Designing a minibinder for phage tail assembly chaperone G

A tyrosine projects from a helix of phage tail assembly chaperone G, from Liquorilactobacillus, and two helices of an 85-residue minibinder close in around it. That ring is the landmark of our site. All structures and outcomes here are computed, and none comes from a binding measurement.

Target (possibly one domain of the protein): MAYEIELDVGGEKKKFVRNEPPMLREMTKALIVQQQQLKMYSKNDGPNEDDFNKNEKNLANFAVSFWKNQFKADQFITGCDKNNMDILNSAIADSLGGGNEDSPKKSQPKTSTKQ

Starting binder: SFASPEAVREVIRQARKLEREVKAEFRKRLKRSKNKKAVEEEGKEYLNVVKYILRLAEGVTEESLFPAIQALSQMQLNLRTLPAQ

The predicted pose of the binder on its target:
Amino acid sequence: MAYEIELDVGGEKKKFVRNEPPMLREMTKALIVQQQQLKMYSKNDGPNEDDFNKNEKNLANFAVSFWKNQFKADQFITGCDKNNMDILNSAIADSLGGGNEDSPKKSQPKTSTKQ
Amino acid sequence: SFASPEAVREVIRQARKLEREVKAEFRKRLKRSKNKKAVEEEGKEYLNVVKYILRLAEGVTEESLFPAIQALSQMQLNLRTLPAQ
Repeated sequence: MAYEIELDVGGEKKKFVRNEPPMLREMTKALIVQQQQLKMYSKNDGPNEDDFNKNEKNLANFAVSFWKNQFKADQFITGCDKNNMDILNSAIADSLGGGNEDSPKKSQPKTSTKQ
Repeated sequence: SFASPEAVREVIRQARKLEREVKAEFRKRLKRSKNKKAVEEEGKEYLNVVKYILRLAEGVTEESLFPAIQALSQMQLNLRTLPAQ
């Protein structure tokens, strides 16, 4: 199973591919993302700006590792749109419990773009 | 208001559904866990997130609906991917 992500890098759309299943390193980074998200959203006053910045950094660190350093964190942060966030979420899910590949998952791309 | 009443109602419905799923999942985990305090604390954190989502959706300040949708989506993923104990 291949994981493809498309980033806007310098005004040009580029595709990056991972063909291997996630490894322990990806699982560890995915756990860091999940735990920080749980903590920030569970706060009585809700997340603050630092929480969102940390979440963004953790997501970028996961993505850079998952796609084998084919891009840098800043390129991910500036070039990843909403559709590719769904792909990232699927990569995180597979890194955390991807031993059950028979289970249906909502990792499918969305339907066509509308105007 | 900016968000449609239908969109807000859907977020609230999904948050209430998430609440029920959290309670059911953590009830099962309590029965199987050797560390019941840790399981109870984690379950409480998930319920606090539901409370946060509901607060955003029930606030009339419309910009809050997108963050509520994001938090909802993230927590649904987290619950689905909880490791087996």

The tyrosine is target Y41. At the start, binder V49 and Y52 meet it from helix 2, and A71 and M75 from helix 3. Helix 2 also covers target L38, K39 and S42, while helix 3 extends to target Q34, N89, A93 and L96. Substitutions are always in the binder, and each mutant is built on and compared with the reference, the best design so far.

1. E45N with L77W ranks far worse. In the reference, E45 forms a salt bridge with target K39, and L77 rests against target N89 and A93. The mutant cannot be placed reliably, so its contacts are unknown. Asparagine gives up the charge and tryptophan needs much more room, and either could be responsible.

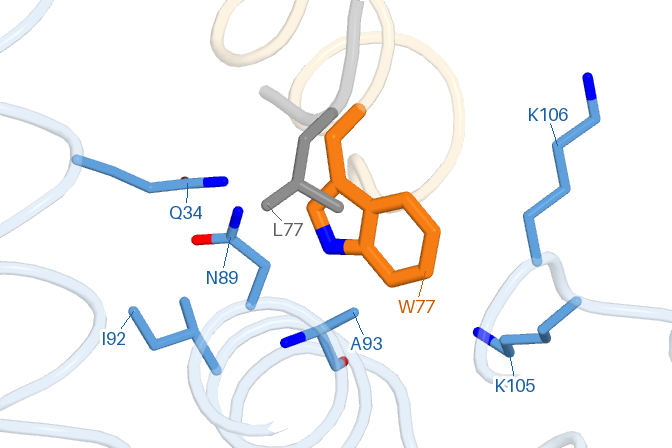
L77W near target Q34, N89, I92 and A93, with the mutant laid onto the reference pose (old side chain gray, new one orange, target residues blue). In every panel, a dashed line is a polar contact in that particular model; the description keeps to bonds found in a majority of the models.

2. Predicted affinity falls sharply with N48G and M75L, and no dependable binding mode emerges. N48 normally lies against target S42, and M75 reaches target Q37, L38 and Y41. Glycine removes a side chain and tends to loosen a helix, while branched leucine may not fit where flexible methionine does.

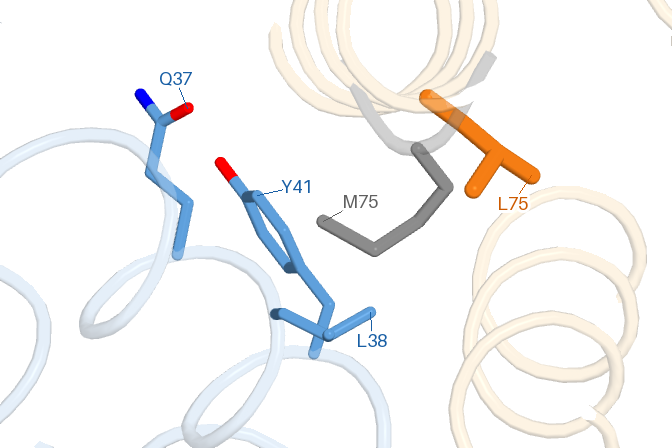
M75L with target Q37, L38 and Y41.

3. E45M, S73G and L77V together are predicted to bind better, and become the reference. The binder shifts its position. M45 loses the salt bridge to target K39 but stays against L38 and S42, where a nonpolar chain plausibly suits the leucine. G73 grazes target N89, which serine did not steadily reach, and the smaller V77 keeps target N89 and A93. The gain belongs to the set.

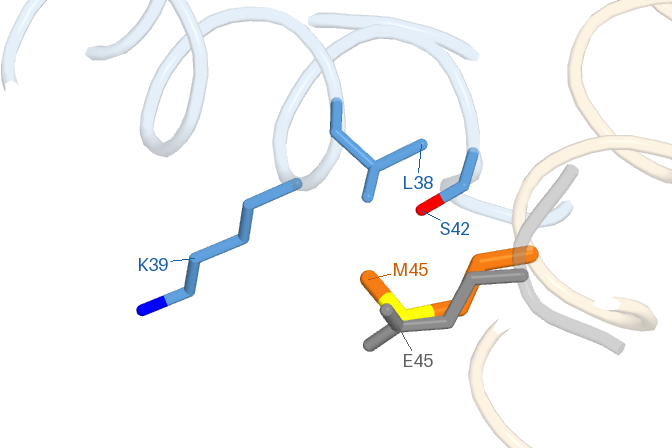
E45M with target L38, K39 and S42.

4. The mutant carrying Q74D and L82Y ranks worse. Q74 touches target Q37 and Y41 and hydrogen-bonds to the tyrosine. D74 keeps these contacts and adds a hydrogen bond to Q37, while binder position 82, in a loop, stays clear of the target. The contacts do not explain the loss, though partly burying a charge could cost more than the new bond repays.

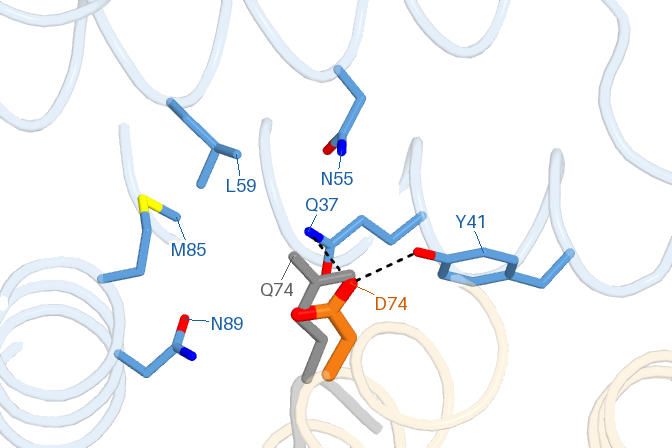
Q74D among target Q37, Y41, N55, L59, M85 and N89.

5. Combining R55V, G73R and M75L gives what is expected to be a much weaker binder, with no trustworthy placement. Binder R55 only brushes target N44 and G46, and G73 only brushes target N89. Arginine may be too large at 73, but this mutant also repeats the exchange of methionine for leucine beside target L38 and Y41.

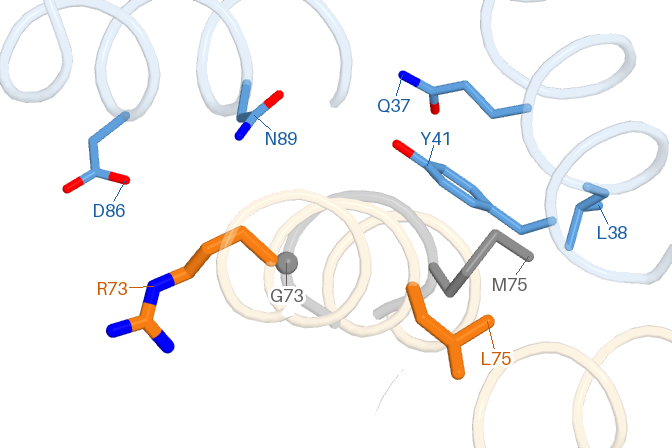
M75L and G73R with target Q37, L38, Y41, D86 and N89.

6. Y46W, Q74T and M75Q rank far worse, leaving the complex uncertain. These positions cover target Q37, L38 and Y41 in the reference. Tryptophan enlarges the ring beside L38, threonine may be too short for the hydrogen bond to Y41, and glutamine brings a polar amide into a largely nonpolar contact.

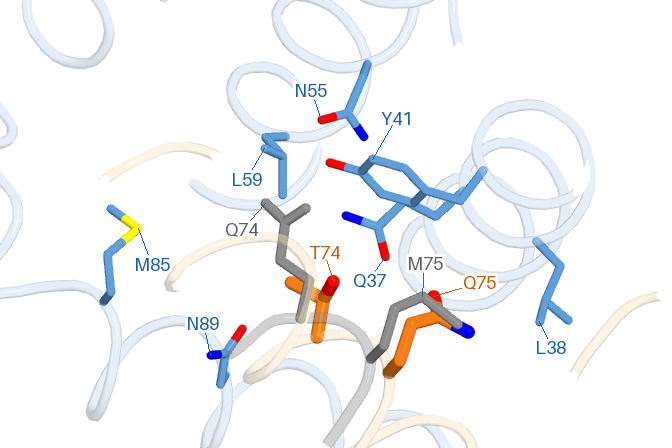
Q74T and M75Q with target Q37, L38, Y41, N55, L59, M85 and N89.

7. With A71F and G73N, predicted affinity falls steeply. The methyl group of A71 sits against target Y41, and G73 passes close to target N89. No reliable geometry is available for the mutant, but both substitutions add bulk where helix 3 approaches the target, so crowding is a reasonable guess.

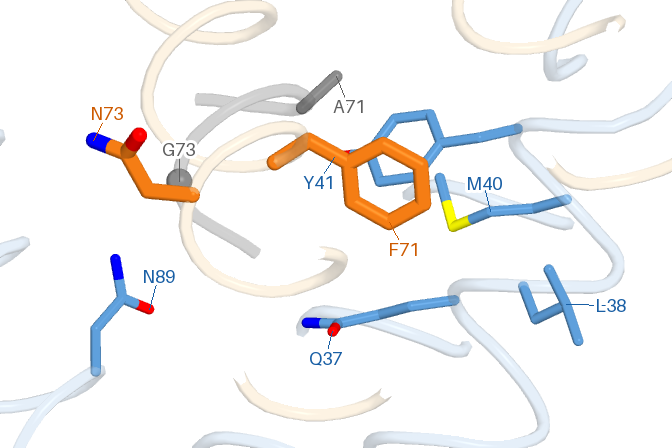
A71F and G73N near target Q37, L38, M40, Y41 and N89, with the mutant laid onto the reference pose.

8. E21D plus I69E ranks better, and both are carried forward. Neither position, on helices 1 and 3 respectively, has a lasting contact with the target before or after. Direct contacts therefore offer no explanation, and the effect may come through the binder's own fold or surface charge.

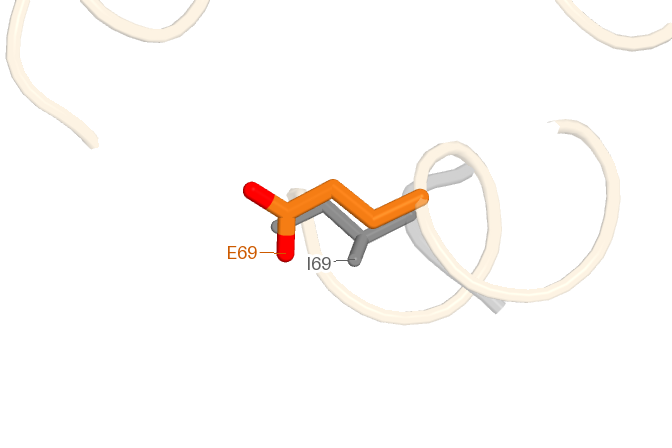
I69E, with no target residue close enough to draw.

9. K28Y and M75F are predicted to bind far worse. Position 28 is away from the target with either side chain. F75 loses methionine's hold on target Q37, L38 and Y41, the binder moves, and N78 loses its hydrogen bond to the backbone of target Q34. This suggests that a rigid ring cannot stand in for methionine here, although K28Y may contribute.

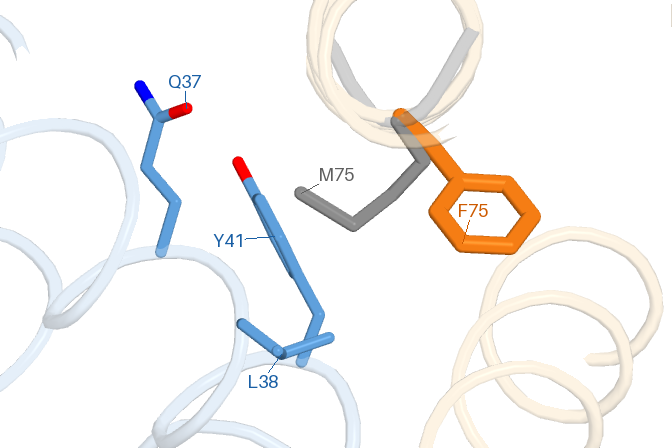
M75F with target Q37, L38 and Y41.

10. Introducing E42V and A71L yields a design that ranks far worse and has no well-defined position on the target. Binder E42 only skims target L38, whereas A71 directly meets target Y41. As with phenylalanine, the larger side chain at 71 may hold the helix away from the ring.

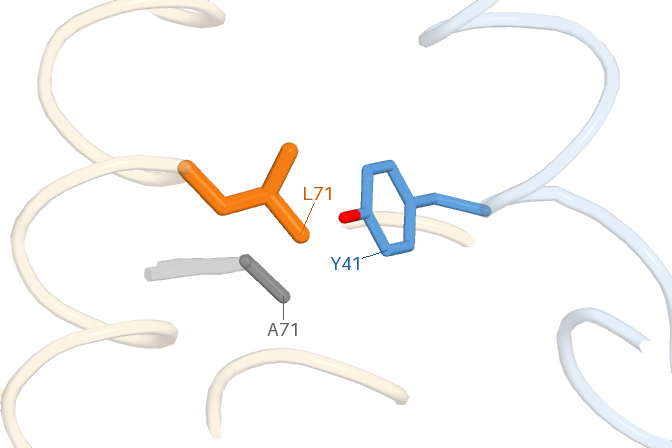
A71L beside target Y41.

11. Predicted affinity falls for K28E with A84D. Neither the helix 1 position nor the loop position touches the target steadily, before or after, yet the binder shifts. Both substitutions make it more negative, but the contacts leave the cause open.

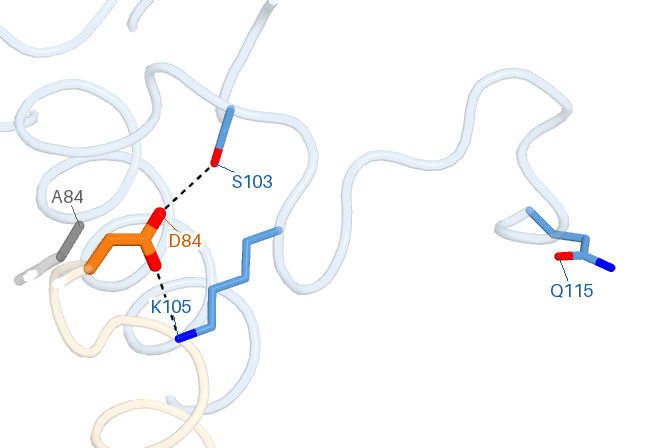
A84D with target S103, K105 and Q115.

12. V49A and N78V rank about level with the reference, which stays unchanged. A49 keeps target Y41 but no longer reaches S42. V78 still lies against target Q34, with a backbone hydrogen bond but none from its side chain. As the binder resettles, E69 gains a salt bridge to target K82 and M75 leaves target Q37, so gains and losses may cancel.

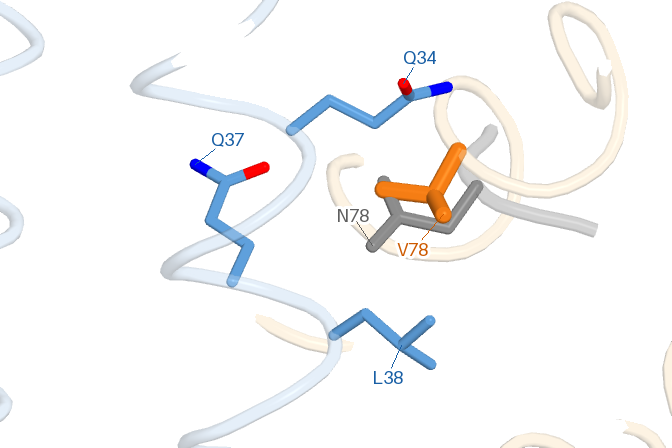
N78V with target Q34, Q37 and L38.

13. The combination of Y46R, F66M and M75Q is expected to be a far weaker binder, and its placement is unreliable. In the reference, Y46 and M75 both touch target L38, and F66 leans on target K82. The mutant surrounds that leucine with more polar groups and removes the ring beside the lysine, plausibly eroding nonpolar contact in both places.

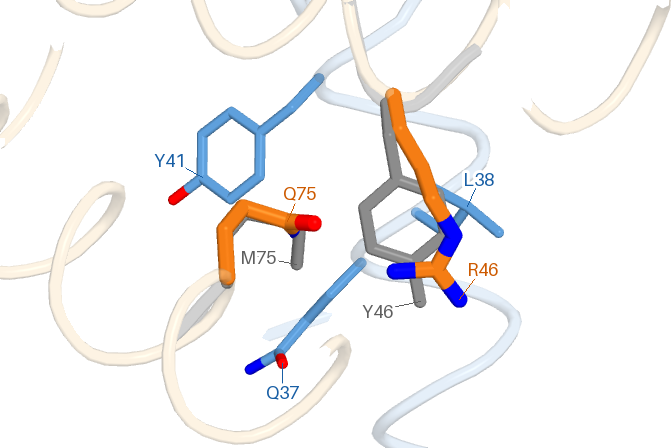
M75Q and Y46R with target Q37, L38 and Y41.

14. M45F, N48Y and A71G rank far worse, again without a credible complex. The reference has M45 against target L38 and S42, N48 hydrogen-bonded to the S42 backbone, and A71 against target Y41. Two new rings could crowd the serine, while glycine takes away the methyl that meets the tyrosine.

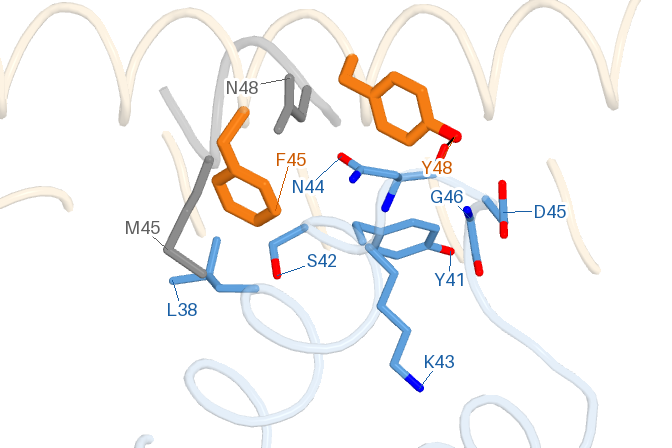
N48Y and M45F with target L38, Y41, S42, K43, N44, D45 and G46.

15. Predicted affinity rises with K23R, Y46H and Q70M, which make the new reference. Position 23 remains off the interface, H46 touches target L38 as tyrosine did, and M70 has the same light contact with target Y41 and M85 as glutamine. With the partners unchanged, the reason is unclear. A smaller ring at 46 or a less polar chain at 70 may fit better.

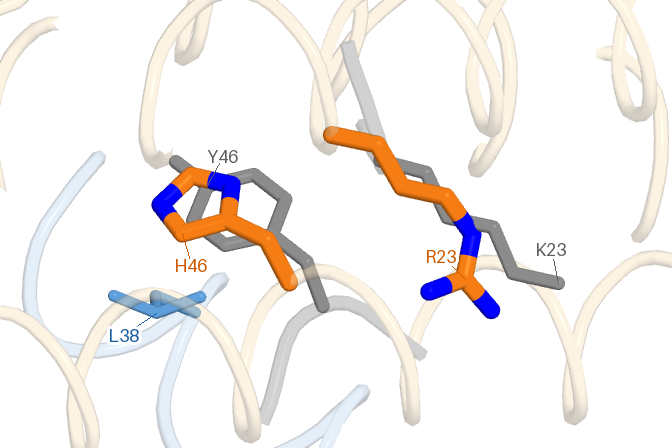
Y46H and K23R, with target L38 drawn.

16. M45E, H46Y and V77L, all returns to starting residues, are predicted to bind far worse. E45 recovers its salt bridge with target K39, Y46 stays against target L38, and L77 adds target I92 to N89 and A93. Extra contacts evidently do not guarantee a better prediction. The result supports M45, H46 and V77 as a group without singling one out.

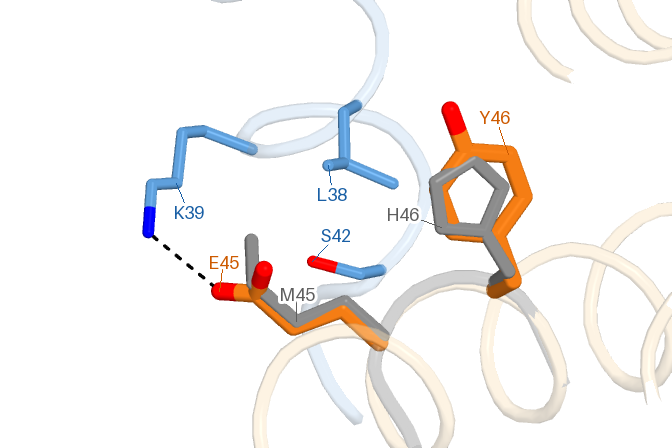
M45E and H46Y with target L38, K39 and S42.

17. V49A and N78V, applied to the current reference, rank better and are kept. A49 again holds target Y41 and releases S42, while V78 stays against target Q34 without asparagine's hydrogen bond to its backbone. Q74 gains contact with target Y41, and M75 loses target Q37. The same pair was neutral in mutant 12, so its value appears to depend on K23R, Y46H or Q70M, adopted in between.

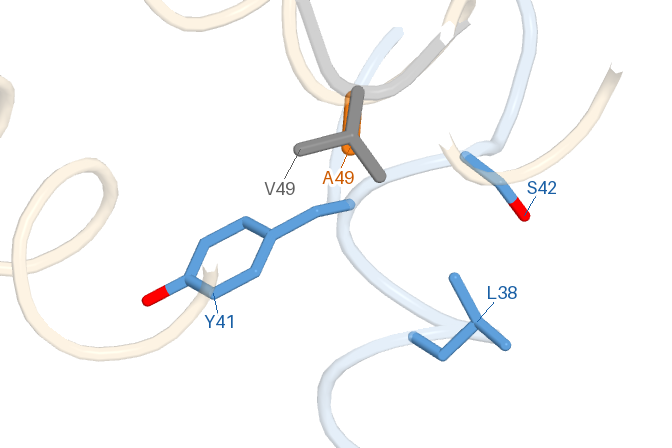
V49A with target L38, Y41 and S42.

Mutant 17 is the best design overall. It ranks far better than the start and has a confidently predicted interface, carrying E21D, K23R, E45M, Y46H, V49A, I69E, Q70M, S73G, L77V and N78V.

Final binder: SFASPEAVREVIRQARKLERDVRAEFRKRLKRSKNKKAVEEEGKMHLNAVKYILRLAEGVTEESLFPAEMALGQMQVVLRTLPAQ

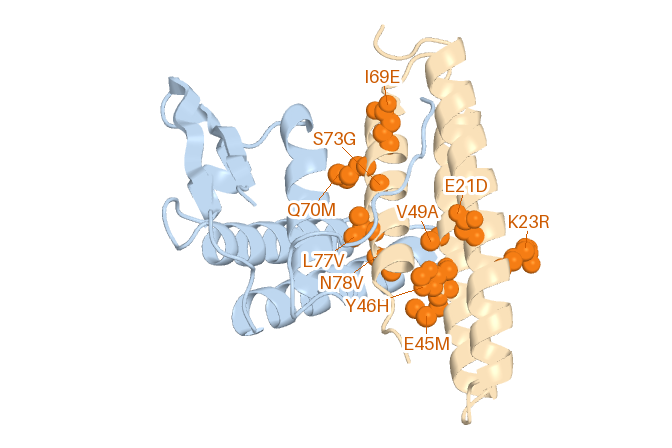
The final complex, with the target pale blue, the binder pale orange and side chains that differ from the start as orange spheres.

What does this target want? The predictions favor a close fit around its Y41, made by small binder residues A49 and A71, aromatic Y52, a neutral hydrogen-bonding Q74 and flexible M75. Around target L38 and S42 they favor nonpolar M45, the compact ring of H46, and N48 with its hydrogen bond to the target backbone. Along helix 3, hydrophobic F66 and M70 cover target M85, G73 leaves room near target N89, V77 meets target N89 and A93, and V78 and hydrogen-bonding T81 hold target Q34.

The predictions argue against replacing binder M75 or A71, or enlarging G73. Every such mutant ranks far worse, although each carries other substitutions too. They also give no reason to pursue the salt bridge to target K39 or an extra hydrogen bond to target Q37 at the expense of a snug, largely uncharged interface.